# Designing a minibinder for a Neisseriaceae Knr4/Smi1-like protein

The surface covered by the binder was a patchwork of loops, strands and a little helix, where aspartates and glutamates lay among aromatic and small side chains. It belonged to a Knr4/Smi1-like domain-containing protein from Neisseriaceae. The binder, a miniprotein of 93 residues, met it with helix 1, helix 2 and the loop between them.

Target sequence: MKKLNIWRDEGKVSASIIEKFAENLGVTFPRSYIYLISEHDYLYPEEDCFIFIDNNKNTDDRNILFLGYKKDASCHENIYTYSCIDDEYGYGNQVVAFGISANGDYICFDYRKNSSNPSIVLMYHDEFYEDELGNTKMITVPIAPDFDSFIDKLYQDVD

Starting design: MTEEERKAHRFLMRKTKGYSLISRTIFGVLDGKTLEEAGEGLDKNVEKAIEIVKELMEYLDKSEEKDSPKFKEYRKRLEKLEKDLEELKKKLQ

Structure prediction before any mutation:
């Protein structure tokens, strides 16, 4: 995966803290994600934008703020609050948010098709459907086939 | 969502880079939340939030769709947000 330019972060965090969080959820995070965030907790890259195809087949874009692990970081989105694993409209440990967009949408590891190698999806905070059982769920759309591909498609938006 | 709405959301996204609490507050208010519902923890950034709210209102006022029901509603919600933020700013002084 490409090297990002770091706009801001909260410094290093132990990879074991990230790994233990995933273990407690019952999933395995991509190794490249663990390395990246262990070096840059609460990562804010210069290349924070990505393009995707929305639920209506239109091209759209979002940014990502990576969720962080250190509990003493102030005023930042942490993974303990925003992973969505306990969200009423979420997918439990099958869709785990690791980032949030400016508008509140979630950028997630999606384990639903491969429990060992997650794809990357956008999960809408405000768009829902009813499944076959009548349960209300947040809509997800694909972003990338894996974490490395997601990082490779990040770009810096210029005004 | 119209193309002008998408452009307004992109404008807000760009203006709030590095200010995640501000972005969630303003996007939440555009969706109909109050400052109290959307803006937990904003006290250190109130002046910046006011600046961005004013810039977004100016942006909406220049849009081709400024008179649409959606943009009129956004404008109304942002006016209330600005007043509530000014009041919060006074309480923090």
């Amino acid at each position: 995966m490409k090297k990002l330019n770091i706009w801001r972060d909260e410094g290093k965090v132990s990879a074991s803290i990230i790994e233990k969080f995933a273990e407690n959820l019952g999933v395995t995070f991509p190794r490249s994600y663990i390395y990246l965030i262990s070096e840059h907790d609460y990562l804010y890259p210069e290349e924070d934008c990505f393009i995707f195809i929305d639920n209506n087949k239109n091209t759209d874009d979002r940014n990502i703020l990576f969720l962080g692990y250190k509990k003493d970081a102030s005023c930042h989105e942490n993974i303990y609050t925003y992973s969505c694993i306990d969200d009423e409209y979420g997918y439990g440990n099958q869709v785990v948010a690791f980032g949030i967009s400016a508008n509140g949408d979630y950028i997630c590891f999606d384990y639903r098709k491969n429990s060992s190698n997650p794809s990357i999806v956008l999960m809408y905070h405000d768009e829902f459907y009813e499944d076959e059982l009548g349960n209300t769920k947040m809509i997800t759309v694909p972003i990338a086939p894996d974490f490395d591909s997601f990082i490779d498609k990040l770009y810096q938006d210029v005004d | 969502m119209t193309e002008e709405e998408r452009k307004a959301h992109r404008f807000l996204m760009r203006k709030t880079k590095g200010y995640s609490l501000i972005s969630r507050t303003i996007f939440g208010v555009l969706d109909g939340k109050t400052l109290e519902e959307a803006g937990e923890g904003l006290d250190k950034n109130v002046e910046k939030a006011i600046e961005i709210v004013k810039e977004l209102m100016e942006y909406l006022d220049k849009s081709e769709e400024k008179d649409s029901p959606k943009f009129k509603e956004y404008r109304k919600r942002l006016e209330k947000l600005e007043k509530d933020l000014e009041e919060l700013k006074k309480k923090l002084q």

All structures and effects on binding were computed, and none was measured. Each design was made from the baseline, the best design up to that point, and compared with it.

## Helix 2 and the loop before it

The first design combined the binder edits Met13 to Val, Lys17 to Ser and Arg24 to His. Met13 had rested against the target's Arg62, Asn63 and Ala102. Lys17 had bonded to the backbone of target Glu46 and paired with Asp48, while Arg24 had engaged target Glu77 and Tyr82. In this variant, the binder's predicted hold on the target was far weaker. No reliable complex emerged. Removing positive charges from an acidic interface was a plausible cause, but no single edit could be blamed.

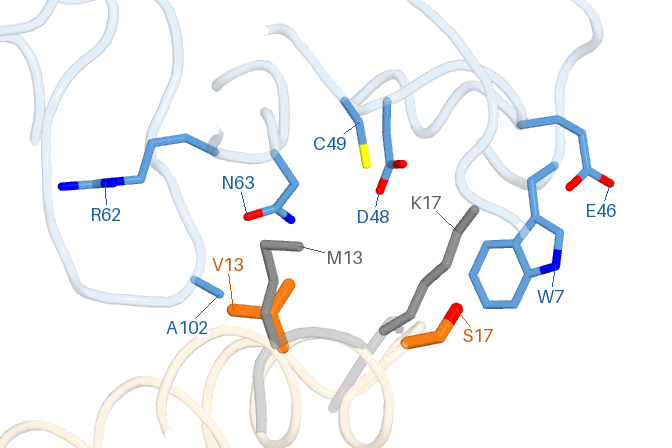
Met13 to Val and Lys17 to Ser, overlaid on the earlier pose near target Glu46, Asp48 and Asn63, with old side chains gray, new ones orange and target residues blue. Throughout, dashed lines are the polar contacts of just the one model drawn; the description keeps to bonds found in a majority of the models.

The next edit was Arg24 to Lys alone, at the helix 2 residue that formed a salt bridge with target Glu77 and a hydrogen bond with Tyr82. With lysine in place, predicted binding fell sharply. The binder could not be positioned with confidence. Since the charge was preserved, the site probably needed arginine's longer reach and broad guanidinium group, which can serve several partners at once.

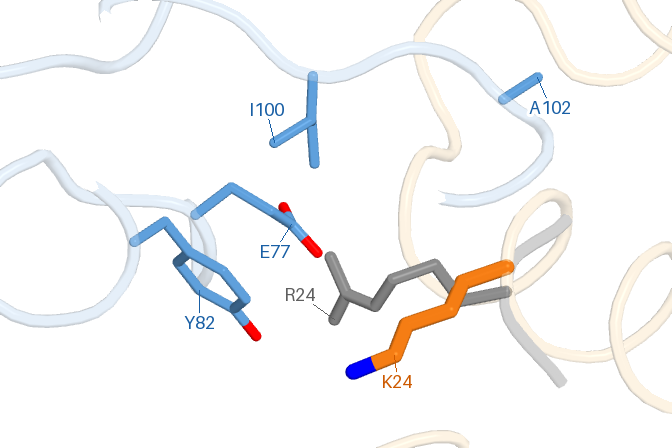
Arg24 to Lys beside target Glu77 and Tyr82.

Ser23 to Asn altered a neighbor that nestled against target Ala102 and hydrogen-bonded to its backbone. As a result of this edit, much of the predicted affinity was lost. The binder's placement became uncertain. Asparagine can also form hydrogen bonds, but it was probably too large for so close an approach to the target's main chain.

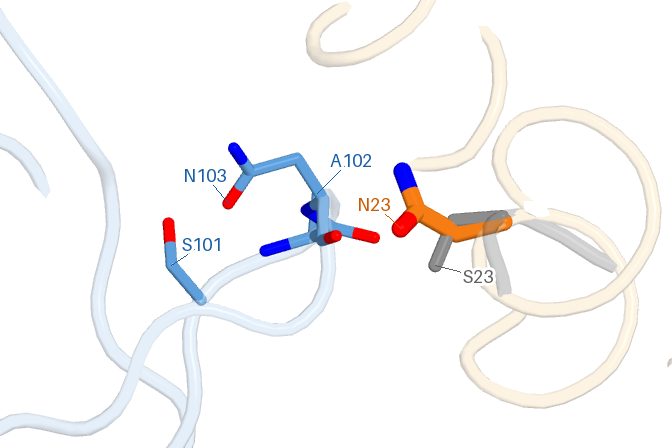
Ser23 to Asn, overlaid on the earlier pose near target Ala102 and Asn103.

Lys17 to Arg changed the loop residue that contacted the target's Glu46 backbone and Asp48. Binding of this variant was predicted to be stronger than that of the baseline. Arg17 lay against target Trp7, hydrogen-bonded to the Pro45 backbone and formed a salt bridge with Glu46, while binder Ser20 settled against Glu77. A positive group able to meet both aromatic and acidic neighbors seemed to suit this spot. The design became the baseline.

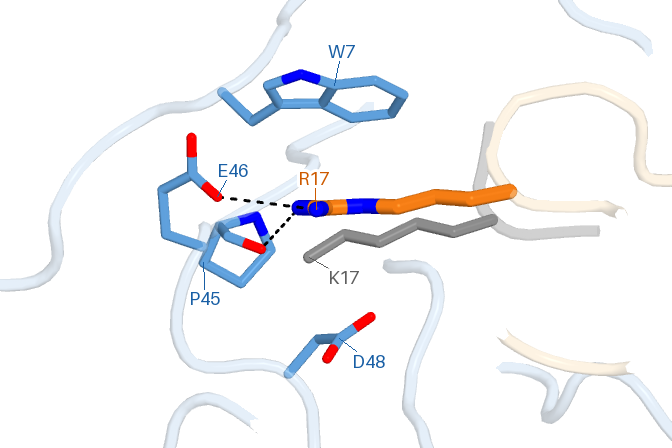
Lys17 to Arg among target Trp7, Pro45, Glu46 and Asp48.

Ser23 to Leu put a hydrophobic side chain where the serine had bonded to the backbone of target Ala102. The modelled hold on the target was much weaker, and no dependable pose was found. Leucine added bulk and removed the hydroxyl, either of which could have unseated helix 2.

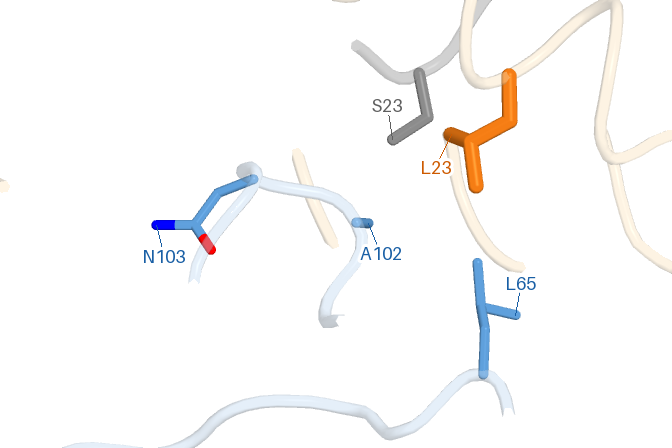
Ser23 to Leu near target Leu65, Ala102 and Asn103.

Another design joined Arg17 to Lys, Ser20 to Ile and Arg24 to Ser. The old residues had contacted the target at Trp7, Pro45 and Glu46, at Glu77, and at Glu77 and Tyr82, respectively. With these edits in place, computed binding dropped steeply. Lys17 reached target Tyr44, Glu46 and Asp48, and Ile20 fitted against Leu65, Glu77, Ile100 and Ala102, but Ser24 only grazed Ala102. The new hydrophobic contacts apparently could not repay the lost polar bonds to Glu77 and Tyr82, although the edits' separate effects were unknown.

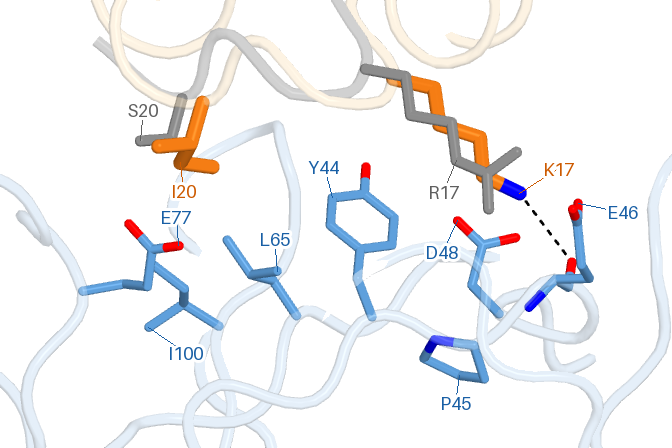
Arg17 to Lys and Ser20 to Ile, with target Tyr44, Glu46, Asp48, Leu65 and Glu77.

## Position 13 and the binder's loops

In helix 1, Met13 to Arg replaced a neutral side chain lying against target Asn63 and Ala102. This edit brought a large gain in predicted affinity. Arg13 kept those contacts and added salt bridges to target Asp61 and Asp157, and binder Arg17 picked up one with Asp48. Arginine's long stem could evidently stand in for methionine while its charged tip reached the aspartates. This design was carried forward as the baseline.

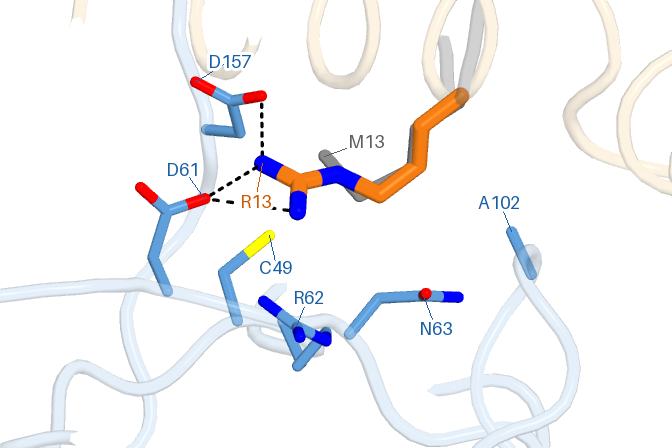
Met13 to Arg with target Asp61, Asn63, Ala102 and Asp157.

Arg13 to Tyr, Gly18 to Lys and Arg24 to His were then made together. Arg13 had bridged target Asp61 and Asp157, Gly18 had brushed Trp7 and Arg8, and Arg24 had bonded to Glu77 and Tyr82. The variant's predicted binding was far weaker than the baseline's, with no trustworthy complex to inspect. Losing the arginines could have been enough, and a lysine near target Arg8 may have added repulsion.

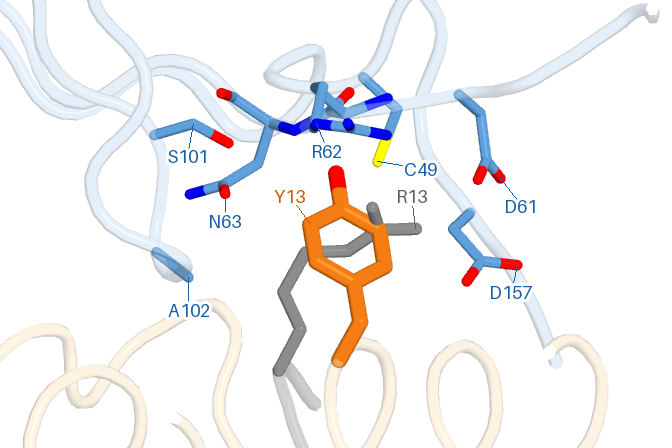
Arg13 to Tyr near target Asp61, Asn63 and Asp157.

Asn45 to Asp changed a binder loop residue that had no lasting contact with the target. In this variant, the predicted hold was essentially unchanged. The aspartate also made no stable contact, which probably explained why its charge mattered so little. The edit was not kept.

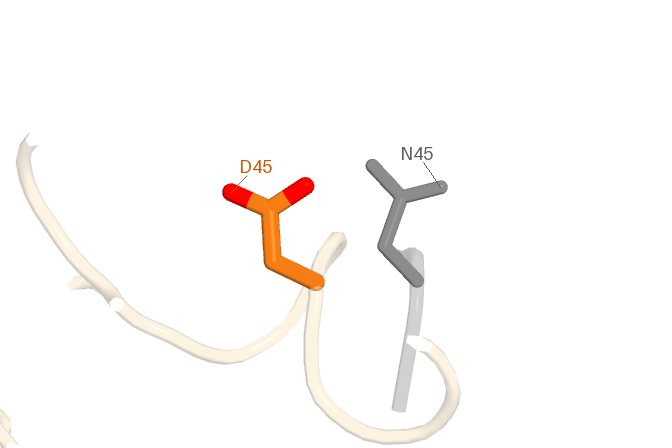
Asn45 to Asp, with no target residue near enough to be shown.

The following design combined His9 to Lys, Arg17 to Lys and Asp43 to Glu. Neither His9 in helix 1 nor Asp43 in a loop consistently touched the target, whereas Arg17 met its Trp7, Pro45, Glu46 and Asp48. With these edits in place, predicted binding rose. Lys17 lay against target Trp7 and Tyr44, bonded to the Pro45 backbone and paired with Asp48, while Lys9 and Glu43 found no steady partners. The contacts did not explain the gain, especially as arginine had earlier outdone lysine in a single edit. All three edits entered the baseline, with none earning individual credit.

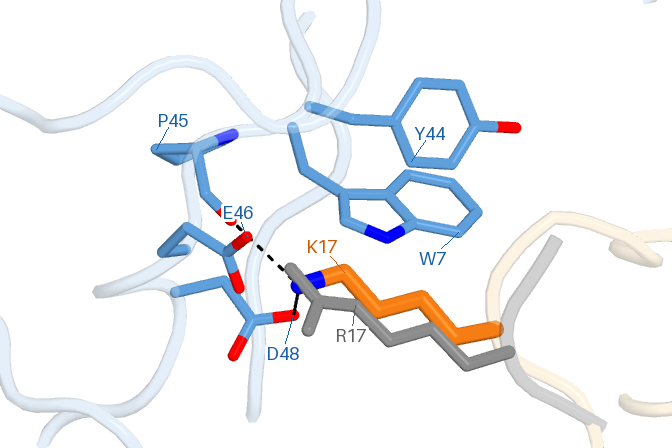
Arg17 to Lys among target Trp7, Tyr44, Pro45 and Asp48.

Arg13 to Lys shortened the side chain that spanned target Asp61 and Asp157 and touched Asn63 and Ala102. As a result, a great deal of computed affinity was lost. Lys13 retained Asn63 and Asp157 but no longer reached Asp61 or Ala102. Binder Lys17 also traded its bonds to target Pro45 and Asp48 for a salt bridge with Glu46. Charge alone seemed insufficient at position 13, where arginine's shape let it link the aspartates.

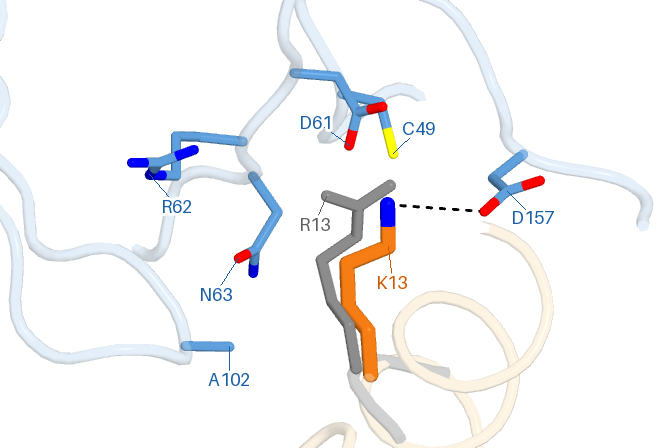
Arg13 to Lys near target Asp61, Asn63, Ala102 and Asp157.

## The binder's Phe27 and Lys17

Phe27 to Trp enlarged the helix 2 ring that covered target Ala102 and Asn103. Binding of this variant was predicted to be much weaker than that of the baseline. Trp27 touched only Asn103, binder Ser23 lost its snug fit against Ala102, and binder Arg6 lost a hydrogen bond to the target's Thr59 backbone. The larger ring probably kept the binder from seating closely.

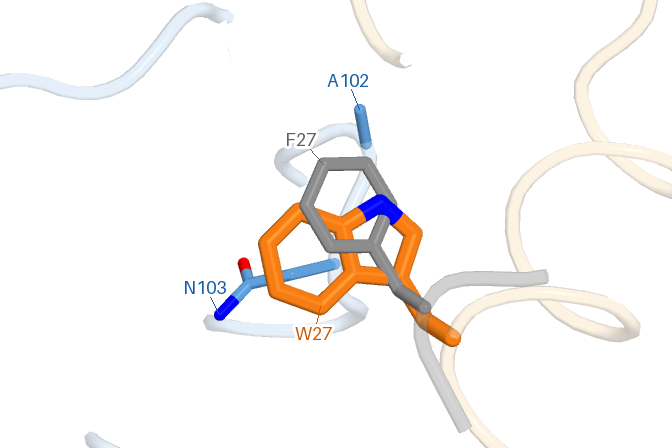
Phe27 to Trp beside target Ala102 and Asn103.

Lys17 to Glu reversed the charge of the loop residue that contacted target Trp7, Tyr44, Pro45 and Asp48. In this variant, the modelled hold was weaker. The binder shifted, with Glu17 pairing with target Arg8 and resting against Tyr44. Binder Arg10, Arg13 and Arg14 gained contacts with Glu46, Asp48 and Trp7, respectively, but Arg6 let go of target Thr59 and Asp60, and Arg10 of Asp61. Repulsion from the acidic residues around position 17 likely favored this rearrangement, whose new contacts only partly compensated.

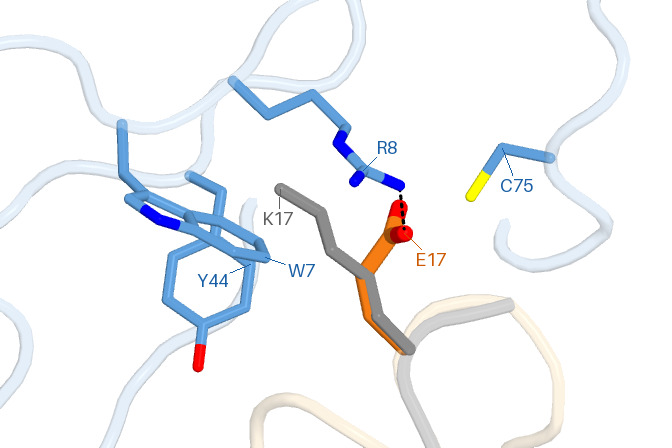
Lys17 to Glu near target Trp7, Arg8 and Tyr44, with the old binder overlaid on the new pose.

## The binder's arginines and Ser23

One design combined Arg6 to His, Arg10 to Lys and Arg24 to Lys. Arg6 had bonded to the target's Thr59 backbone and Asp60, Arg10 to Asp61, and Arg24 to Glu77 and Tyr82. With these edits in place, predicted binding fell a long way. His6 hydrogen-bonded to target Asp61, Lys10 turned to Asp157, and Lys24 scarcely reached Ala102. Arg24 to Lys had already been costly alone, so the result said little about the helix 1 edits.

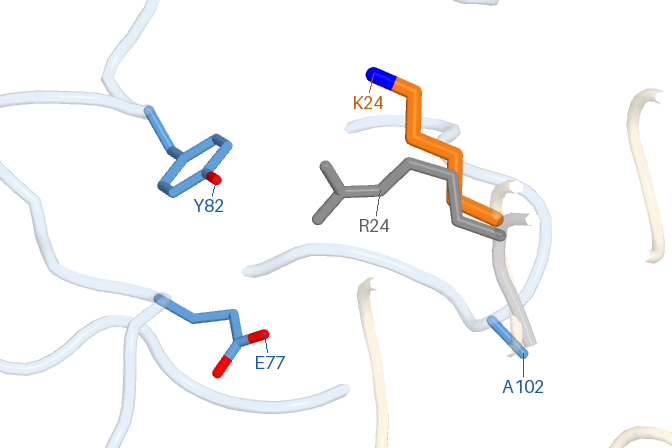
Arg24 to Lys with target Glu77, Tyr82 and Ala102.

Ser23 to Met offered a flexible side chain in place of the hydroxyl bonded to the backbone of target Ala102. The edit cost much of the predicted affinity and left the pose unresolved. As with asparagine and leucine, the simplest inference was that the space suited only a small residue.

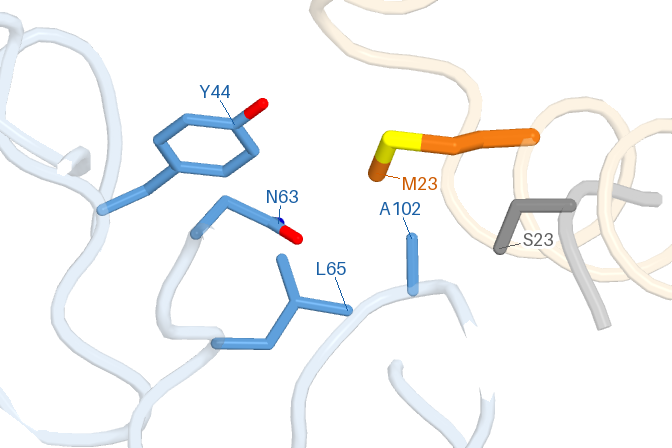
Ser23 to Met near target Asn63, Leu65 and Ala102.

Arg10 to Pro changed the helix 1 residue that lay along target Asp61 and formed a salt bridge with it. This variant's computed binding was far below the baseline's, and no convincing complex formed. Proline could not make the salt bridge and, lacking a backbone amide hydrogen, may also have distorted the helix.

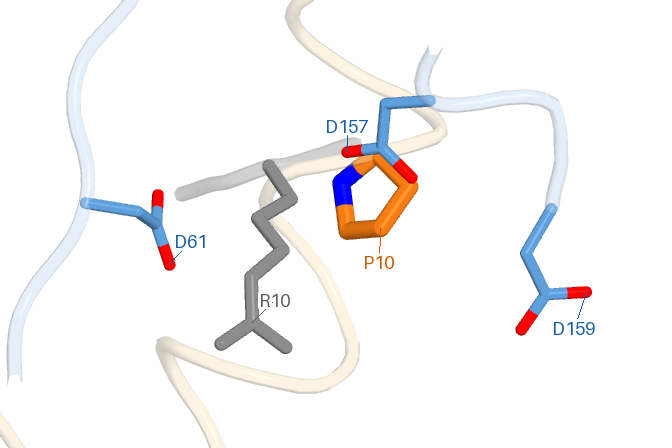
Arg10 to Pro near target Asp61, Asp157 and Asp159.

Arg10 to Glu placed an acid at the same contact with target Asp61. The predicted hold was far weaker, with no reliable placement of the binder. Glutamate is well tolerated in helices, so the likely cause was the exchange of attraction for repulsion among the target's aspartates.

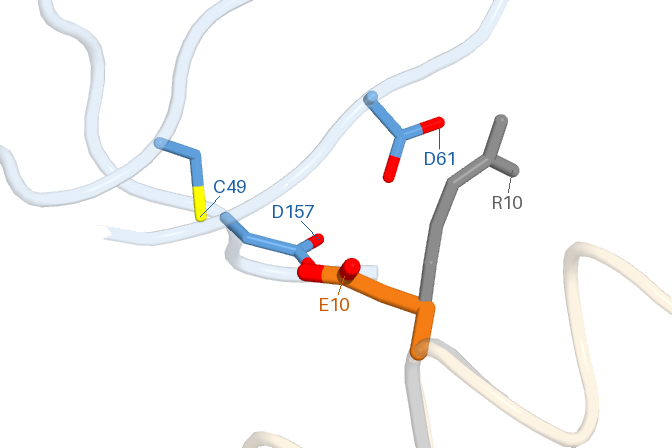
Arg10 to Glu, overlaid on the earlier pose near target Asp61 and Asp157.

Arg13 to Trp put a broad ring where arginine had contacted target Asp61, Asn63, Ala102 and Asp157. With tryptophan in place, modelled binding dropped sharply, and the pose could not be established. The rigid, neutral ring could not form the salt bridges and probably crowded a site that had accepted slender methionine.

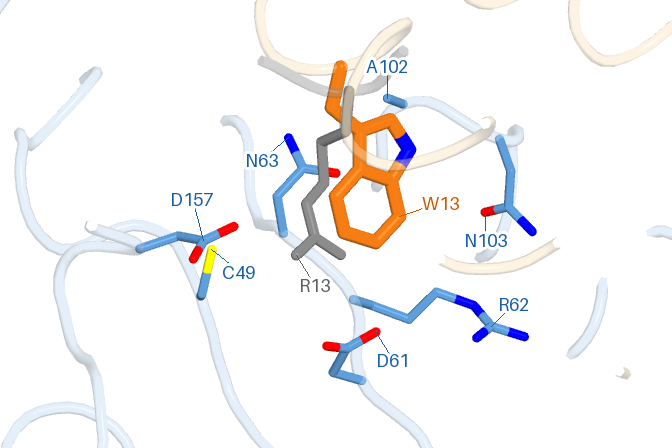
Arg13 to Trp among target Asp61, Asn63, Ala102 and Asp157.

## The whole interface

The best design overall carried His9 to Lys, Met13 to Arg and Asp43 to Glu, with position 17 back at its original lysine. It was predicted to bind far better than the starting design, through a confidently modelled interface.

Final design: MTEEERKAKRFLRRKTKGYSLISRTIFGVLDGKTLEEAGEGLEKNVEKAIEIVKELMEYLDKSEEKDSPKFKEYRKRLEKLEKDLEELKKKLQ

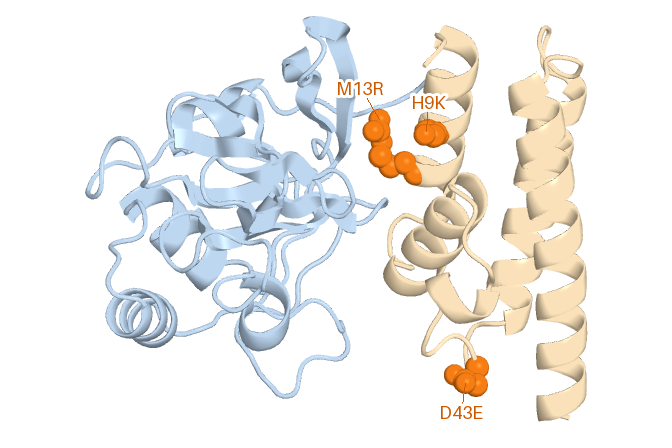
The final complex, with the target pale blue, the binder pale orange and side chains that differ from the start as orange spheres.

## What the target wants from a binder

The predictions favored positive side chains that reached the target's acidic groups precisely. Binder position 13 called for arginine to span target Asp61 and Asp157, and position 24 for arginine to join Glu77 and Tyr82. Lysine was a poor substitute at both. Arg10 was favored opposite target Asp61, while position 17 accepted lysine or arginine near Trp7, Glu46 and Asp48. Binder Arg6 and Arg14 extended this charged network, and Ser20 and Leu21 met target Glu77 and His76, but none of these was edited alone.

Around target Ala102 and Asn103, the predictions favored a close fit, with a small hydrogen-bonding serine at binder position 23 and phenylalanine at 27. They argued against larger residues at those positions, aromatic rings at 13, acids at 10 or 17, and proline at 10.